Designing an antibody Fv against the DUF2492 family protein of Candidatus Schmidhempelia bombi

The target is a DUF2492 family protein from Candidatus Schmidhempelia bombi.

Target sequence: MSHELCLFLIFKYLTKRYKMTSIHGHEVIAMIQENHYQNDKELLEHMNQKFGEHAKFHTCSQSNLSAYELICFLQRRGKVVTTENNVLAINPQRICSH

Starting antibody, VH then VL, each numbered sequentially along its own chain: VH: QVQLKESGPGLVAPSQSLSITCTVSGFSLTDYSVNWVRQPPGKGLEWLGMINFLGNTFYNSALKSRLSISKDNSKSQVFLKMNSLHTDDTARYYCARTGRGGFAYWGQGTTLTVSS VL: DIQMTQSPASLSASVGETVTITCRASGNIGSLLAWYQQKQGKSPQLLVYYTSRLLDGVPSRFSGSGSGTQYSLKINSLQPEDFGSYYCQHSYSTPLTFGGGTKLEIK

Computed backbone of the complex, before any changes:
């Protein structure tokens, strides 16, 4: 996933709020805390299973994100990192304790 | 209420195979991974492997050739199979669920003795 | 694979003392380190996750610290219920290896 594509998608959605059911990004952070994902494809598949393929996601600063766009946002903010073996992990220093 | 419970044969002869079942309740195996850990008498904890929510498996490198983990989501059961048993495989076997960056939920464990 | 070296293997202390247990990882584990307590005849119980975060219900006399490859568990003012075995474990990558353990005994 390109850095420039991630930035473009984030900017595009800054100005729009979705009033329908939307899943907060902290729920995805919790999924990564509870499970071991080999790569972002596994996380995307689990998110689709849990929330539906057309689910929308938000954070404090972003709305109307796809699952893919949310993962990109969390990686860009340093909350989710990829280990040496391409496994997704939480960066504990960038996660709220609440 | 999250619970895990192991059940196994208790006593097995060397060279035979082991099958231990972890029965879970209070959560779905499609939402969480389950890990296997063993502890020989008087010794420390050894991670054996895990099966994730999609059914993908990961194993302890030293034991990989002898281990197989599988599950049945509809029965809420996870299975540990170990081939070619040796007396050194005598241990208490636990299943545990991940949570909060570690294993927050453990079964009580079941003892396996490998003896002639 | 990342190995966890835990020390000391055994520790004797009196009620009211402060003790420190250490874990060294063979590679950077990104602070993805947990501590477990195991009392005689019982299953392990998670105490600390992400290096320094206490599981709910764990007394504040327990504290974890560290970064990179070096981590510690400190127990202030030991109580009778704190004696038992302690294990560290990383969750950075599979295999999710444990340290060798520390047996904390009453002096």
């Amino acid at each position: 996933m390109s850095h420039e594509l991630c930035l473009f998608l984030i900017f595009k959605y800054l100005t729009k709020r979705y009033k329908m059911t939307s899943i907060h990004g902290h729920e995805v952070i919790a999924m990564i805390q509870e499970n071991h994902y080999q790569n972002d494809k596994e996380l995307l598949e689990h998110m689709n299973q849990k929330f539906g393929e057309h689910a929308k996601f938000h954070t404090c600063s972003q709305s109307n994100l796809s699952a893919y766009e949310l993962i990109c946002f969390l990686q860009r903010r340093g909350k989710v990192v990829t280990t040496e073996n391409n496994v997704l992990a939480i960066n504990p220093q960038r996660i709220c304790s609440h | 209420q999250v619970q895990l419970k192991e059940s196994g044969p208790g006593l097995v002869a060397p060279s035979q195979s082991l099958s231990i079942t972890c029965t879970v309740s209070g959560f779905s195996l499609t939402d969480y991974s389950v890990n296997w850990v063993r502890q020989p008498p008087g010794k420390g904890l050894e991670w054996l492997g895990m099966i994730n929510f999609l059914g993908n498996t990961f194993y302890n490198s030293a034991l990989k050739s002898r281990l197989s983990i599988s599950k049945d989501n509809s029965k809420s059961q996870v299975f540990l199979k170990m081939n070619s048993l040796h007396t050194d495989d005598t241990a208490r076997y636990y299943c545990a669920r991940t949570g909060r960056g570690g294993f927050a939920y453990w079964g009580q464990g079941t003892t396996l003795t490998v003896s002639s | 694979d990342i190995q966890m070296t835990q020390s000391p293997a055994s520790l004797s202390a009196s009620v009211g003392e402060t003790v420190t247990i250490t874990c060294r990882a063979s590679g950077n584990i990104g602070s993805l380190l947990a501590w477990y307590q195991q009392k005689q005849g019982k299953s392990p119980q998670l105490l600390v996750y992400y290096t320094s975060r206490l599981l709910d219900g764990v007394p504040s006399r327990f504290s974890g610290s560290g970064s990179g490859t070096q981590y510690s568990l400190k127990i202030n003012s030991l109580q009778p219920e704190d004696f038992g075995s302690y294990y560290c474990q990383h969750s950075y990558s599979t295999p999710l290896t444990f340290g060798g353990g520390t047996k904390l005994e009453i002096k």

The structures and the effects described here are all computed: each effect reflects how a structure prediction model rates the interface, and none has been confirmed by experiment.

Round 1. Two VH changes are made together, Thr30→Gln in CDR-H1 and Asn56→Trp in CDR-H2, and the pair is predicted to weaken binding. In the parent sequence, the backbone of VH Thr30 hydrogen-bonds to target His46, and the side chain of VH Asn56 hydrogen-bonds to target Glu42. With the changes, the model cannot place either new residue with confidence. Tryptophan is large and mostly nonpolar, so it is probably a poor stand-in for a small amide facing an acidic residue, but the two changes are not separated here. The parent sequence stays as it was.

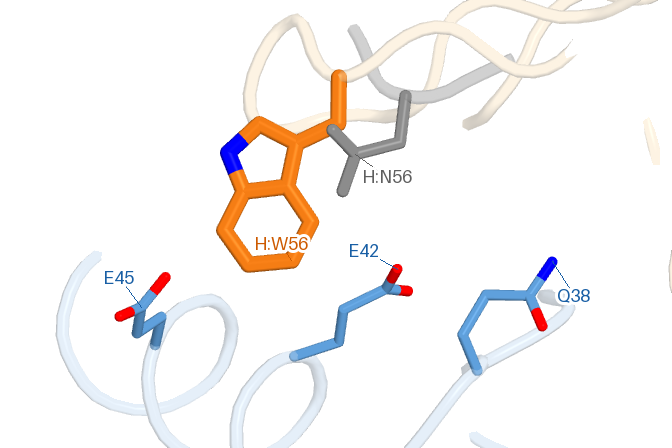
VH Asn56→Trp near target Gln38, Glu42 and Glu45, with the old side chain in gray, the new one in orange and the target's residues in blue. Only one of the repeated predictions is pictured each time, with dashes for its possible hydrogen bonds; the discussion ignores those that don't recur across predictions.

Round 2. VH Ser33→Ile, in CDR-H1, is favored by the calculation and becomes part of the parent sequence. Ser33 hydrogen-bonds to target Asn35 through both its backbone and its side chain. Ile33 keeps the backbone bond, gives up the side-chain bond, and packs against target Asn35 and His36 instead. Nearby, VH Asp31 gains a salt bridge with target Lys50, and VH Thr98 gains a hydrogen bond to Asn35, while VL Arg53 loses one to the backbone of target Ile95. A likely reason for the gain is that the larger, greasy side chain fills space that serine leaves open.

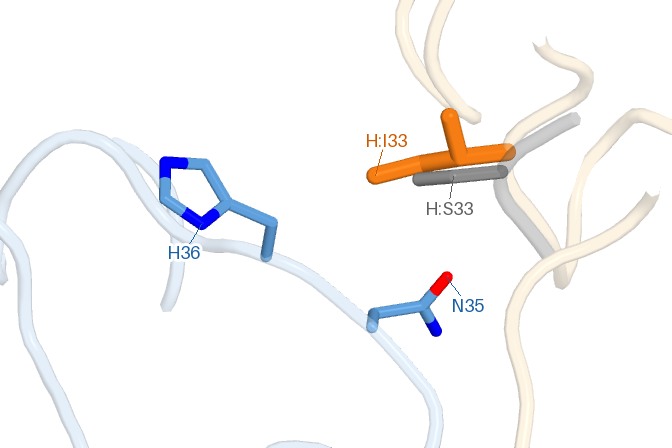
VH Ser33→Ile beside target Asn35 and His36.

Round 3. VH Thr98→Ser, in CDR-H3, is predicted to diminish binding greatly, so it is not kept. The Thr98 side chain hydrogen-bonds to the backbone of target Glu34 and to target Asn35. Serine has the same hydroxyl group and lacks only a methyl, yet the model finds no dependable position for it. The lost methyl may matter, but the contacts alone do not explain so large a drop.

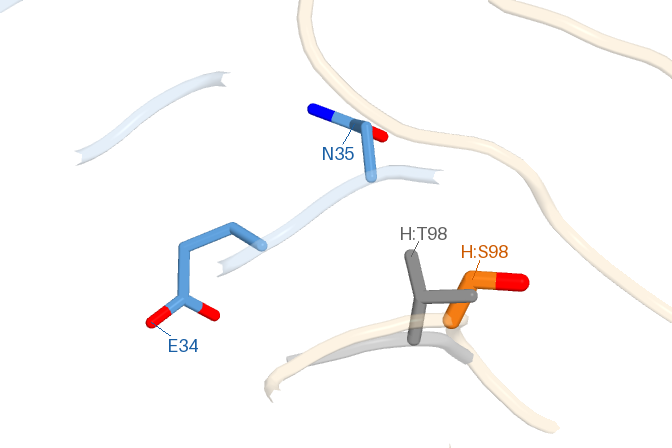
VH Thr98→Ser beside target Glu34 and Asn35.

Round 4. VH Arg97→Gln in CDR-H3 is paired with VL Ser31→Asn in CDR-L1, and the modelled interaction gets much weaker. The parent sequence is unchanged. VH Arg97 forms a salt bridge with target Glu34; VL Ser31 makes only slight contact with target Pro92. Neither replacement settles into a reliable position. Glutamine is polar but uncharged, so it cannot replace the salt bridge, which is a plausible reason for the loss, although the pair does not show how much each change contributes.

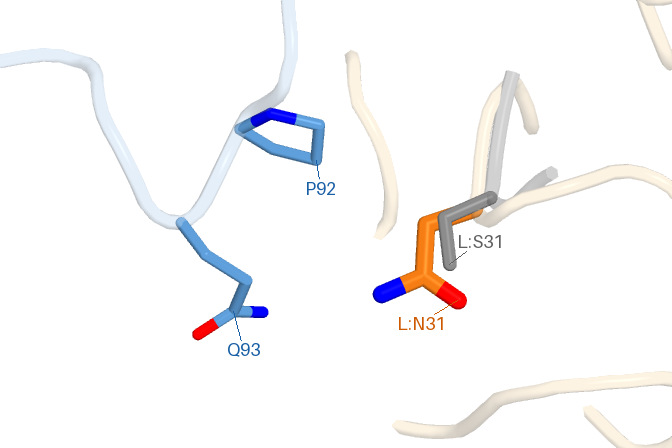
VL Ser31→Asn near target Pro92 and Gln93.

Round 5. Two CDR-H2 changes, VH Asn52→Phe and VH Asn56→Tyr, come together and are predicted to be strongly deleterious. Both asparagines hydrogen-bond to target Glu42 through their side chains. Both replacements are bulky aromatics, and the model is unsure where either one goes. The likely problem is that small polar groups facing an acidic residue have been exchanged for large rings, though the round cannot say which exchange costs more. Both asparagines remain.

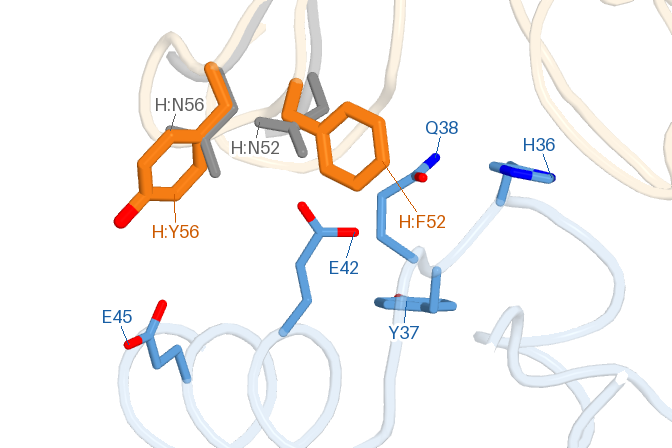
VH Asn52→Phe and Asn56→Tyr, laid onto the earlier design's pose, near target His36, Tyr37, Gln38, Glu42 and Glu45.

Round 6. VL Gly30→Glu, in CDR-L1, is predicted to strengthen binding, and the parent sequence now carries it. Glycine has no side chain and only grazes target Pro92. Glu30 packs on target Thr83, and its side chain hydrogen-bonds to the backbone of target Glu84. It also sits close to the like charge of Glu84, which should count against it, so the new contacts probably outweigh some repulsion. Elsewhere, the VL Tyr92 backbone gains a hydrogen bond to target Asn85, and VH Phe53 and Leu54 gain contacts with target Gln49, while the VH Arg100 backbone loses its bond to target Glu34.

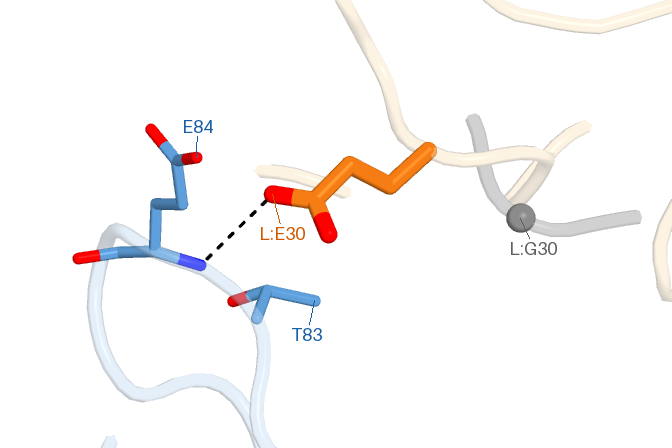
VL Gly30→Glu beside target Thr83 and Glu84.

Round 7. VH Gly99→Trp, in CDR-H3, is heavily disfavored by the calculation and is dropped. Gly99 meets the target through its backbone, which hydrogen-bonds to the backbone of target Glu34. Tryptophan puts the largest of the natural side chains where there was none, and the model no longer gives a trustworthy placement. The added bulk probably disturbs this close backbone pairing.

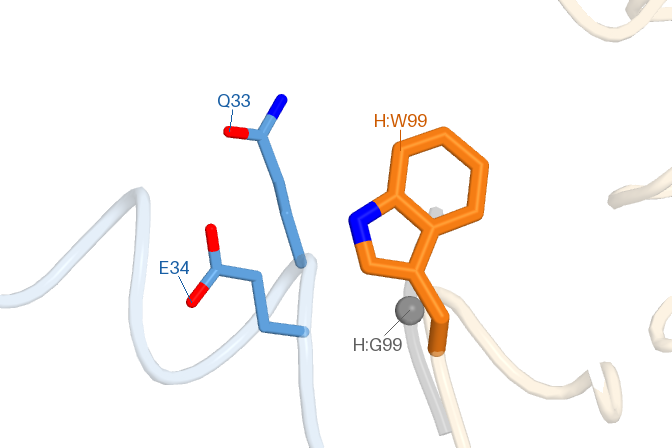
VH Gly99→Trp near target Gln33 and Glu34.

Round 8. VL Tyr50→Ser in CDR-L2 and VL Tyr92→Arg in CDR-L3 are tried as a pair, and binding is predicted to weaken sharply. Tyr50 packs on target Ile90, Pro92 and Ile95; Ser50 holds no lasting contact. Tyr92 packs on target Thr83 and Asn85 and bonds to Asn85 through its backbone; Arg92 gains a salt bridge with target Glu84 but loses its contacts with Asn85. One new salt bridge evidently does not make up for what the pair loses, perhaps because serine is too small to cover the greasy surface that Tyr50 covers. Both tyrosines stay in the parent sequence.

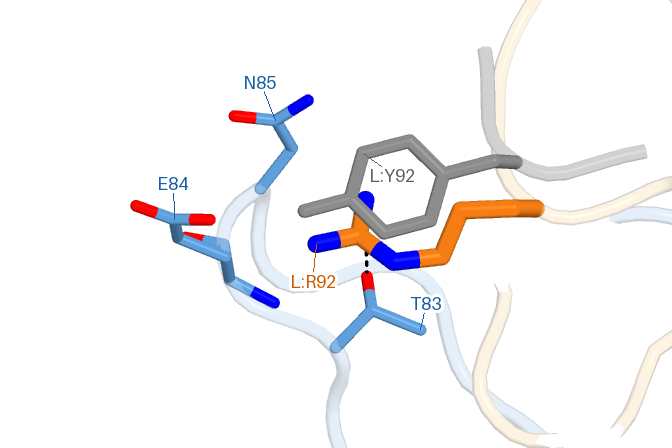
VL Tyr92→Arg near target Thr83, Glu84 and Asn85.

Round 9. With VL Leu32→Gln, in CDR-L1, the modelled interaction gets weaker, and leucine is retained. Leu32 lies lightly against target Thr83, Val87 and Ala89, and Gln32 has no stable contact at all. The backbone pairing between VH Gly99 and target Glu34 also disappears, as does the packing of VL Tyr50 on target Ile90. A polar amide is probably less at ease than leucine beside valine and alanine.

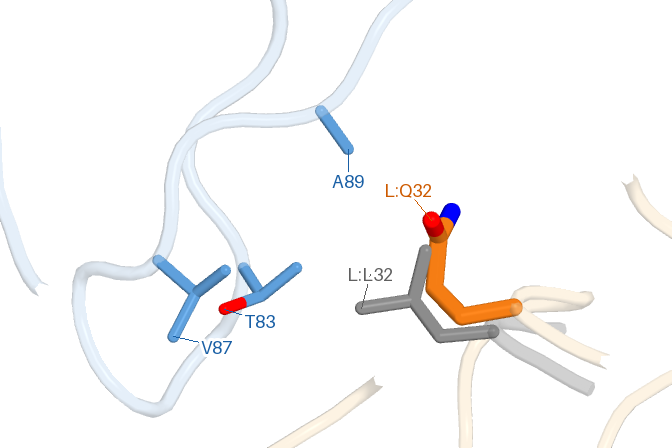
VL Leu32→Gln beside target Thr83, Val87 and Ala89.

Round 10. VH Phe103→Ile in CDR-H3 and VL Arg53→Tyr in CDR-L2 are made together; the pair is predicted to boost binding, and both changes join the parent sequence. Position 103 has no steady contact with the target before or after. At position 53, arginine packs on target Ile95, whereas tyrosine packs on target Pro92 and Gln93. VL Leu32 now also packs on target Thr83 and Val87, and VL Glu30 on Glu84. An aromatic ring often sits well against proline, which may help, but the benefit cannot be assigned to either change alone.

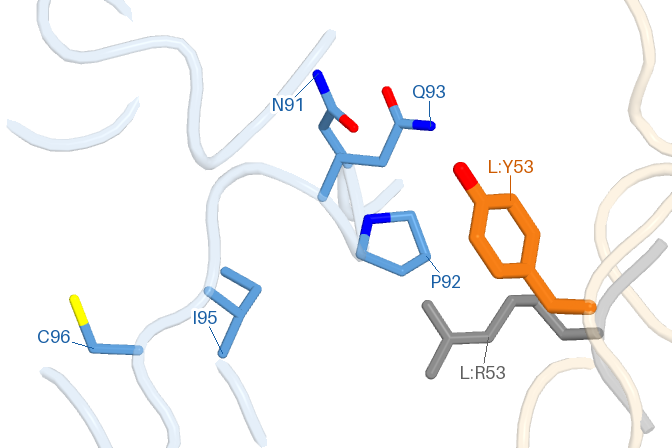
VL Arg53→Tyr near target Asn91, Pro92, Gln93, Ile95 and Cys96.

Round 11. VL Glu30→Leu in CDR-L1 and VL Ser91→Phe in CDR-L3 together are predicted to be strongly deleterious. Leu30 still packs on target Thr83 but loses both the packing on Glu84 and the hydrogen bond to its backbone. Phe91 actually gains contact, packing on target His36 and bonding to it through its backbone, where Ser91 only brushes His36 and Val87. Leucine cannot form the side-chain hydrogen bond that Glu30 makes, a likely part of the cost, but the effects of the two changes remain tangled. The parent sequence does not change.

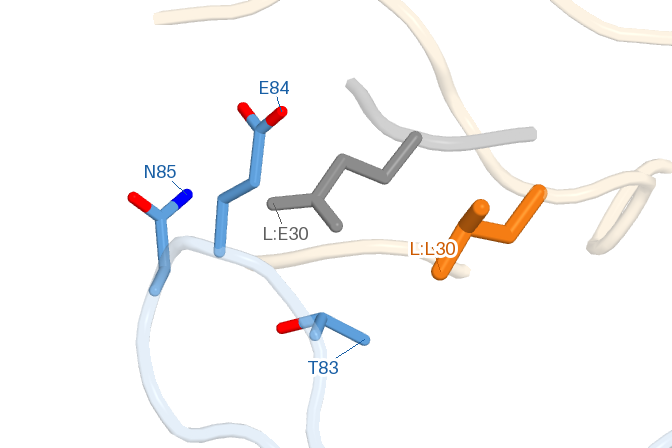
VL Glu30→Leu near target Thr83, Glu84 and Asn85.

Round 12. VH Ile33→Glu, in CDR-H1, is predicted to diminish binding greatly, and isoleucine stays. Judged by its own contacts, Glu33 looks good: it keeps the backbone bond to target Asn35 and the packing on Asn35 and His36, and adds hydrogen bonds to His36. The losses are next door, where the VH Thr30 backbone drops its bonds to target His46 and Gln49, and VH Asp31 loses its salt bridge with target Lys50. Putting a negative charge where a greasy side chain sat may upset this whole stretch of the loop.

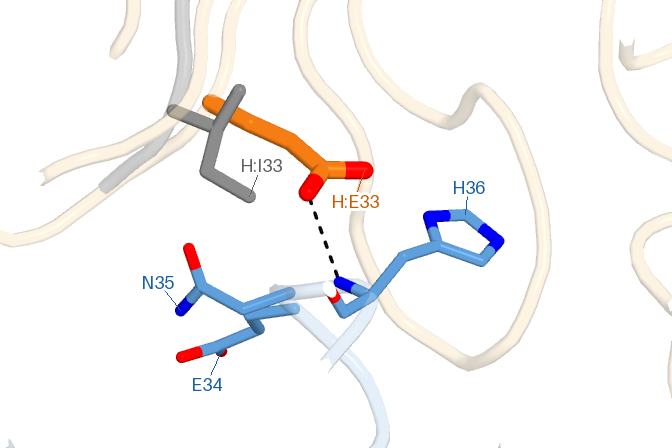
VH Ile33→Glu near target Glu34, Asn35 and His36.

Round 13. VH Asn52→Leu, in CDR-H2, makes the modelled interaction much weaker and is not adopted. Asn52 hydrogen-bonds to target Glu42 through its side chain. Leucine is similar in size but has no polar group to offer, and its position cannot be predicted with confidence. Since this is a single change, the loss belongs to position 52 itself, and the missing hydrogen bond is the simplest explanation.

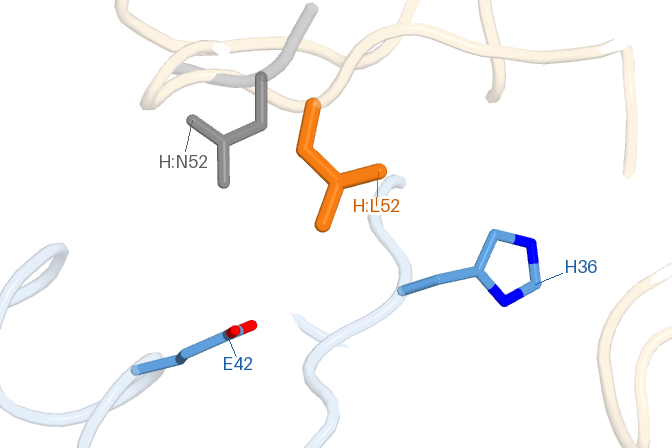
VH Asn52→Leu near target His36 and Glu42.

Round 14. VH Arg97→Tyr, in CDR-H3, is strongly disfavored by the calculation, so arginine remains. Arg97 holds a salt bridge with target Glu34. Tyrosine is large and can hydrogen-bond, but it carries no positive charge, and the model does not find it a secure place. Here the change stands alone, and the loss of charge opposite Glu34 is the likely reason.

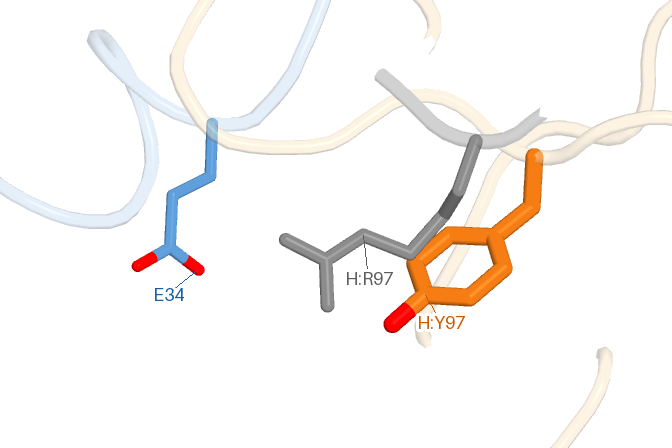
VH Arg97→Tyr beside target Glu34.

Round 15. VL Glu30→Tyr, in CDR-L1, is predicted to weaken binding severely, and the parent sequence keeps glutamate. Tyr30 still packs on target Thr83 and Glu84, and it hydrogen-bonds to the side chain of Glu84 rather than to its backbone. Other VL contacts fall away: Leu32 loses its packing on Thr83, and Tyr50 loses its packing on target Ala89 and its bond to the backbone of target Ile90. The bulkier ring may push these neighbors out of place, though the contacts at position 30 itself do not account for the size of the loss.

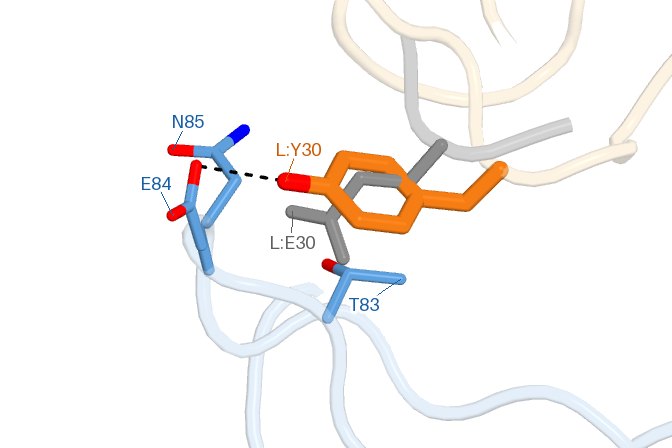
VL Glu30→Tyr near target Thr83, Glu84 and Asn85.

Round 16. VL Tyr49→Glu, in the framework, is combined with VL Ser91→Thr, in CDR-L3, and the two are predicted to be highly deleterious. Neither original residue does much at the interface: Tyr49 just reaches target Pro92, and Ser91 lightly touches target His36 and Val87. Neither replacement is placed reliably. Contacts this slight do not explain the result, and the pair does not show which change is responsible. Both original residues are kept.

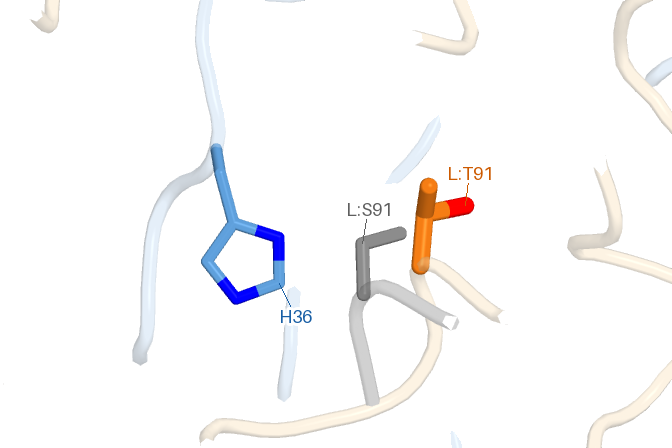
VL Ser91→Thr near target His36.

Round 17. VL Glu30→Gly in CDR-L1 and VL Tyr53→Arg in CDR-L2 are introduced together, and binding is predicted to drop sharply. Gly30 has no steady contact with the target, so the packing on Thr83 and Glu84 and the bond to the Glu84 backbone are gone. Arg53 still packs on target Pro92 but no longer on Gln93. VL Leu32 also shifts, losing Thr83 and Val87 and gaining Ala89. The missing side chain at position 30 probably contributes, but its share cannot be separated from that of position 53. The parent sequence stands.

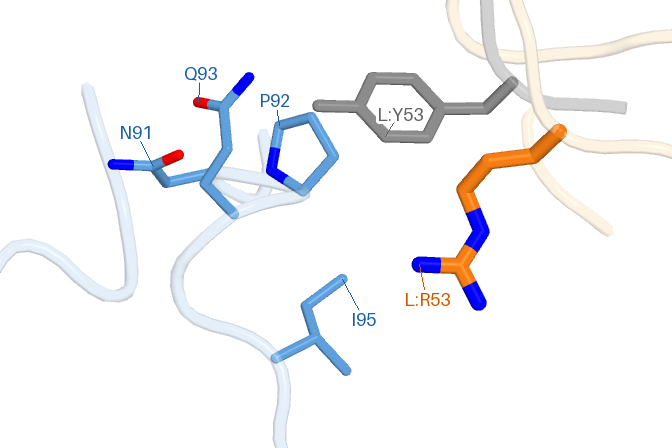
VL Tyr53→Arg near target Asn91, Pro92, Gln93 and Ile95.

Round 18. VH Phe53→Ile, in CDR-H2, is predicted to be strongly deleterious and is rejected. Phe53 packs on target Asn35, Tyr37, Glu42 and His46, and its backbone hydrogen-bonds to target Gln49. Isoleucine is also greasy, but it is smaller and has no ring, and the model is not confident of its position. It is probably too small to reach all the residues that the phenylalanine touches.

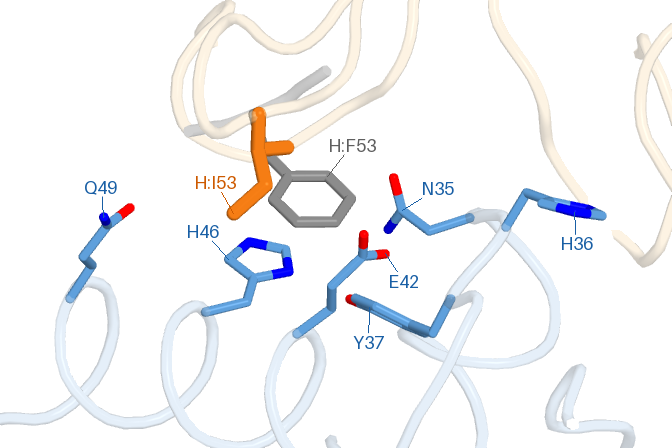
VH Phe53→Ile near target Asn35, His36, Tyr37, Glu42, His46 and Gln49.

The best design overall is the parent sequence as it stands after round 10. It differs from the starting antibody by VH Ser33→Ile and Phe103→Ile and by VL Gly30→Glu and Arg53→Tyr, and it is predicted to bind far better than that antibody.

Final antibody, VH then VL: VH: QVQLKESGPGLVAPSQSLSITCTVSGFSLTDYIVNWVRQPPGKGLEWLGMINFLGNTFYNSALKSRLSISKDNSKSQVFLKMNSLHTDDTARYYCARTGRGGIAYWGQGTTLTVSS VL: DIQMTQSPASLSASVGETVTITCRASGNIESLLAWYQQKQGKSPQLLVYYTSYLLDGVPSRFSGSGSGTQYSLKINSLQPEDFGSYYCQHSYSTPLTFGGGTKLEIK

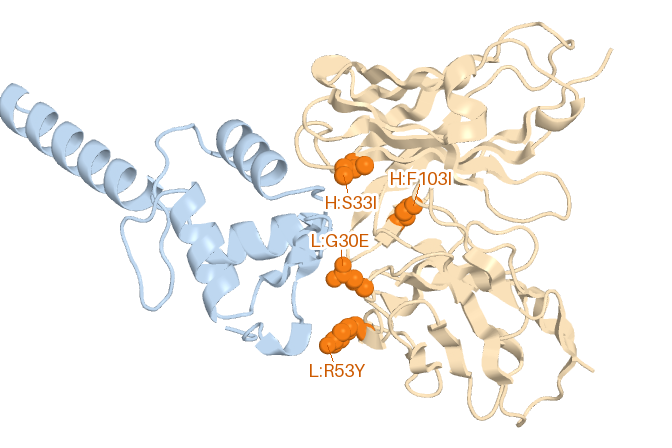
The whole final complex, with the target in pale blue, the binder in pale orange, and the side chains that differ from the starting antibody as orange spheres.

What this target wants from a binder, as far as the predictions go, is a VH that matches its polar and charged groups closely and a VL that covers a greasier patch.

On the VH side, the predictions favor a positive charge at position 97, opposite target Glu34; both uncharged replacements score much worse, though one was tested alongside another change. They favor asparagine at position 52, facing target Glu42, and phenylalanine at position 53, spread over Asn35, Tyr37, Glu42 and His46. Asparagine at position 56 also looks worth keeping, but it was only ever changed together with another residue. Position 98 favors threonine even over serine, and position 99 favors glycine over tryptophan. At position 33, isoleucine is preferred to serine, and glutamate is strongly disfavored despite its added contacts.

On the VL side, position 30 favors glutamate, which reaches the backbone of target Glu84; glycine and tyrosine each do worse in single comparisons, and leucine does worse as part of a pair. Leucine suits position 32, beside Thr83 and Val87. Tyrosine at positions 50, 53 and 92 seems to suit the surface running from Thr83 to Gln93, but the evidence for all three comes from paired changes.

The predictions advise against large aromatic rings where a small polar residue or glycine meets the target, against removing the charge opposite Glu34, and against judging a change by its own new contacts alone, since several losses appear in neighboring residues.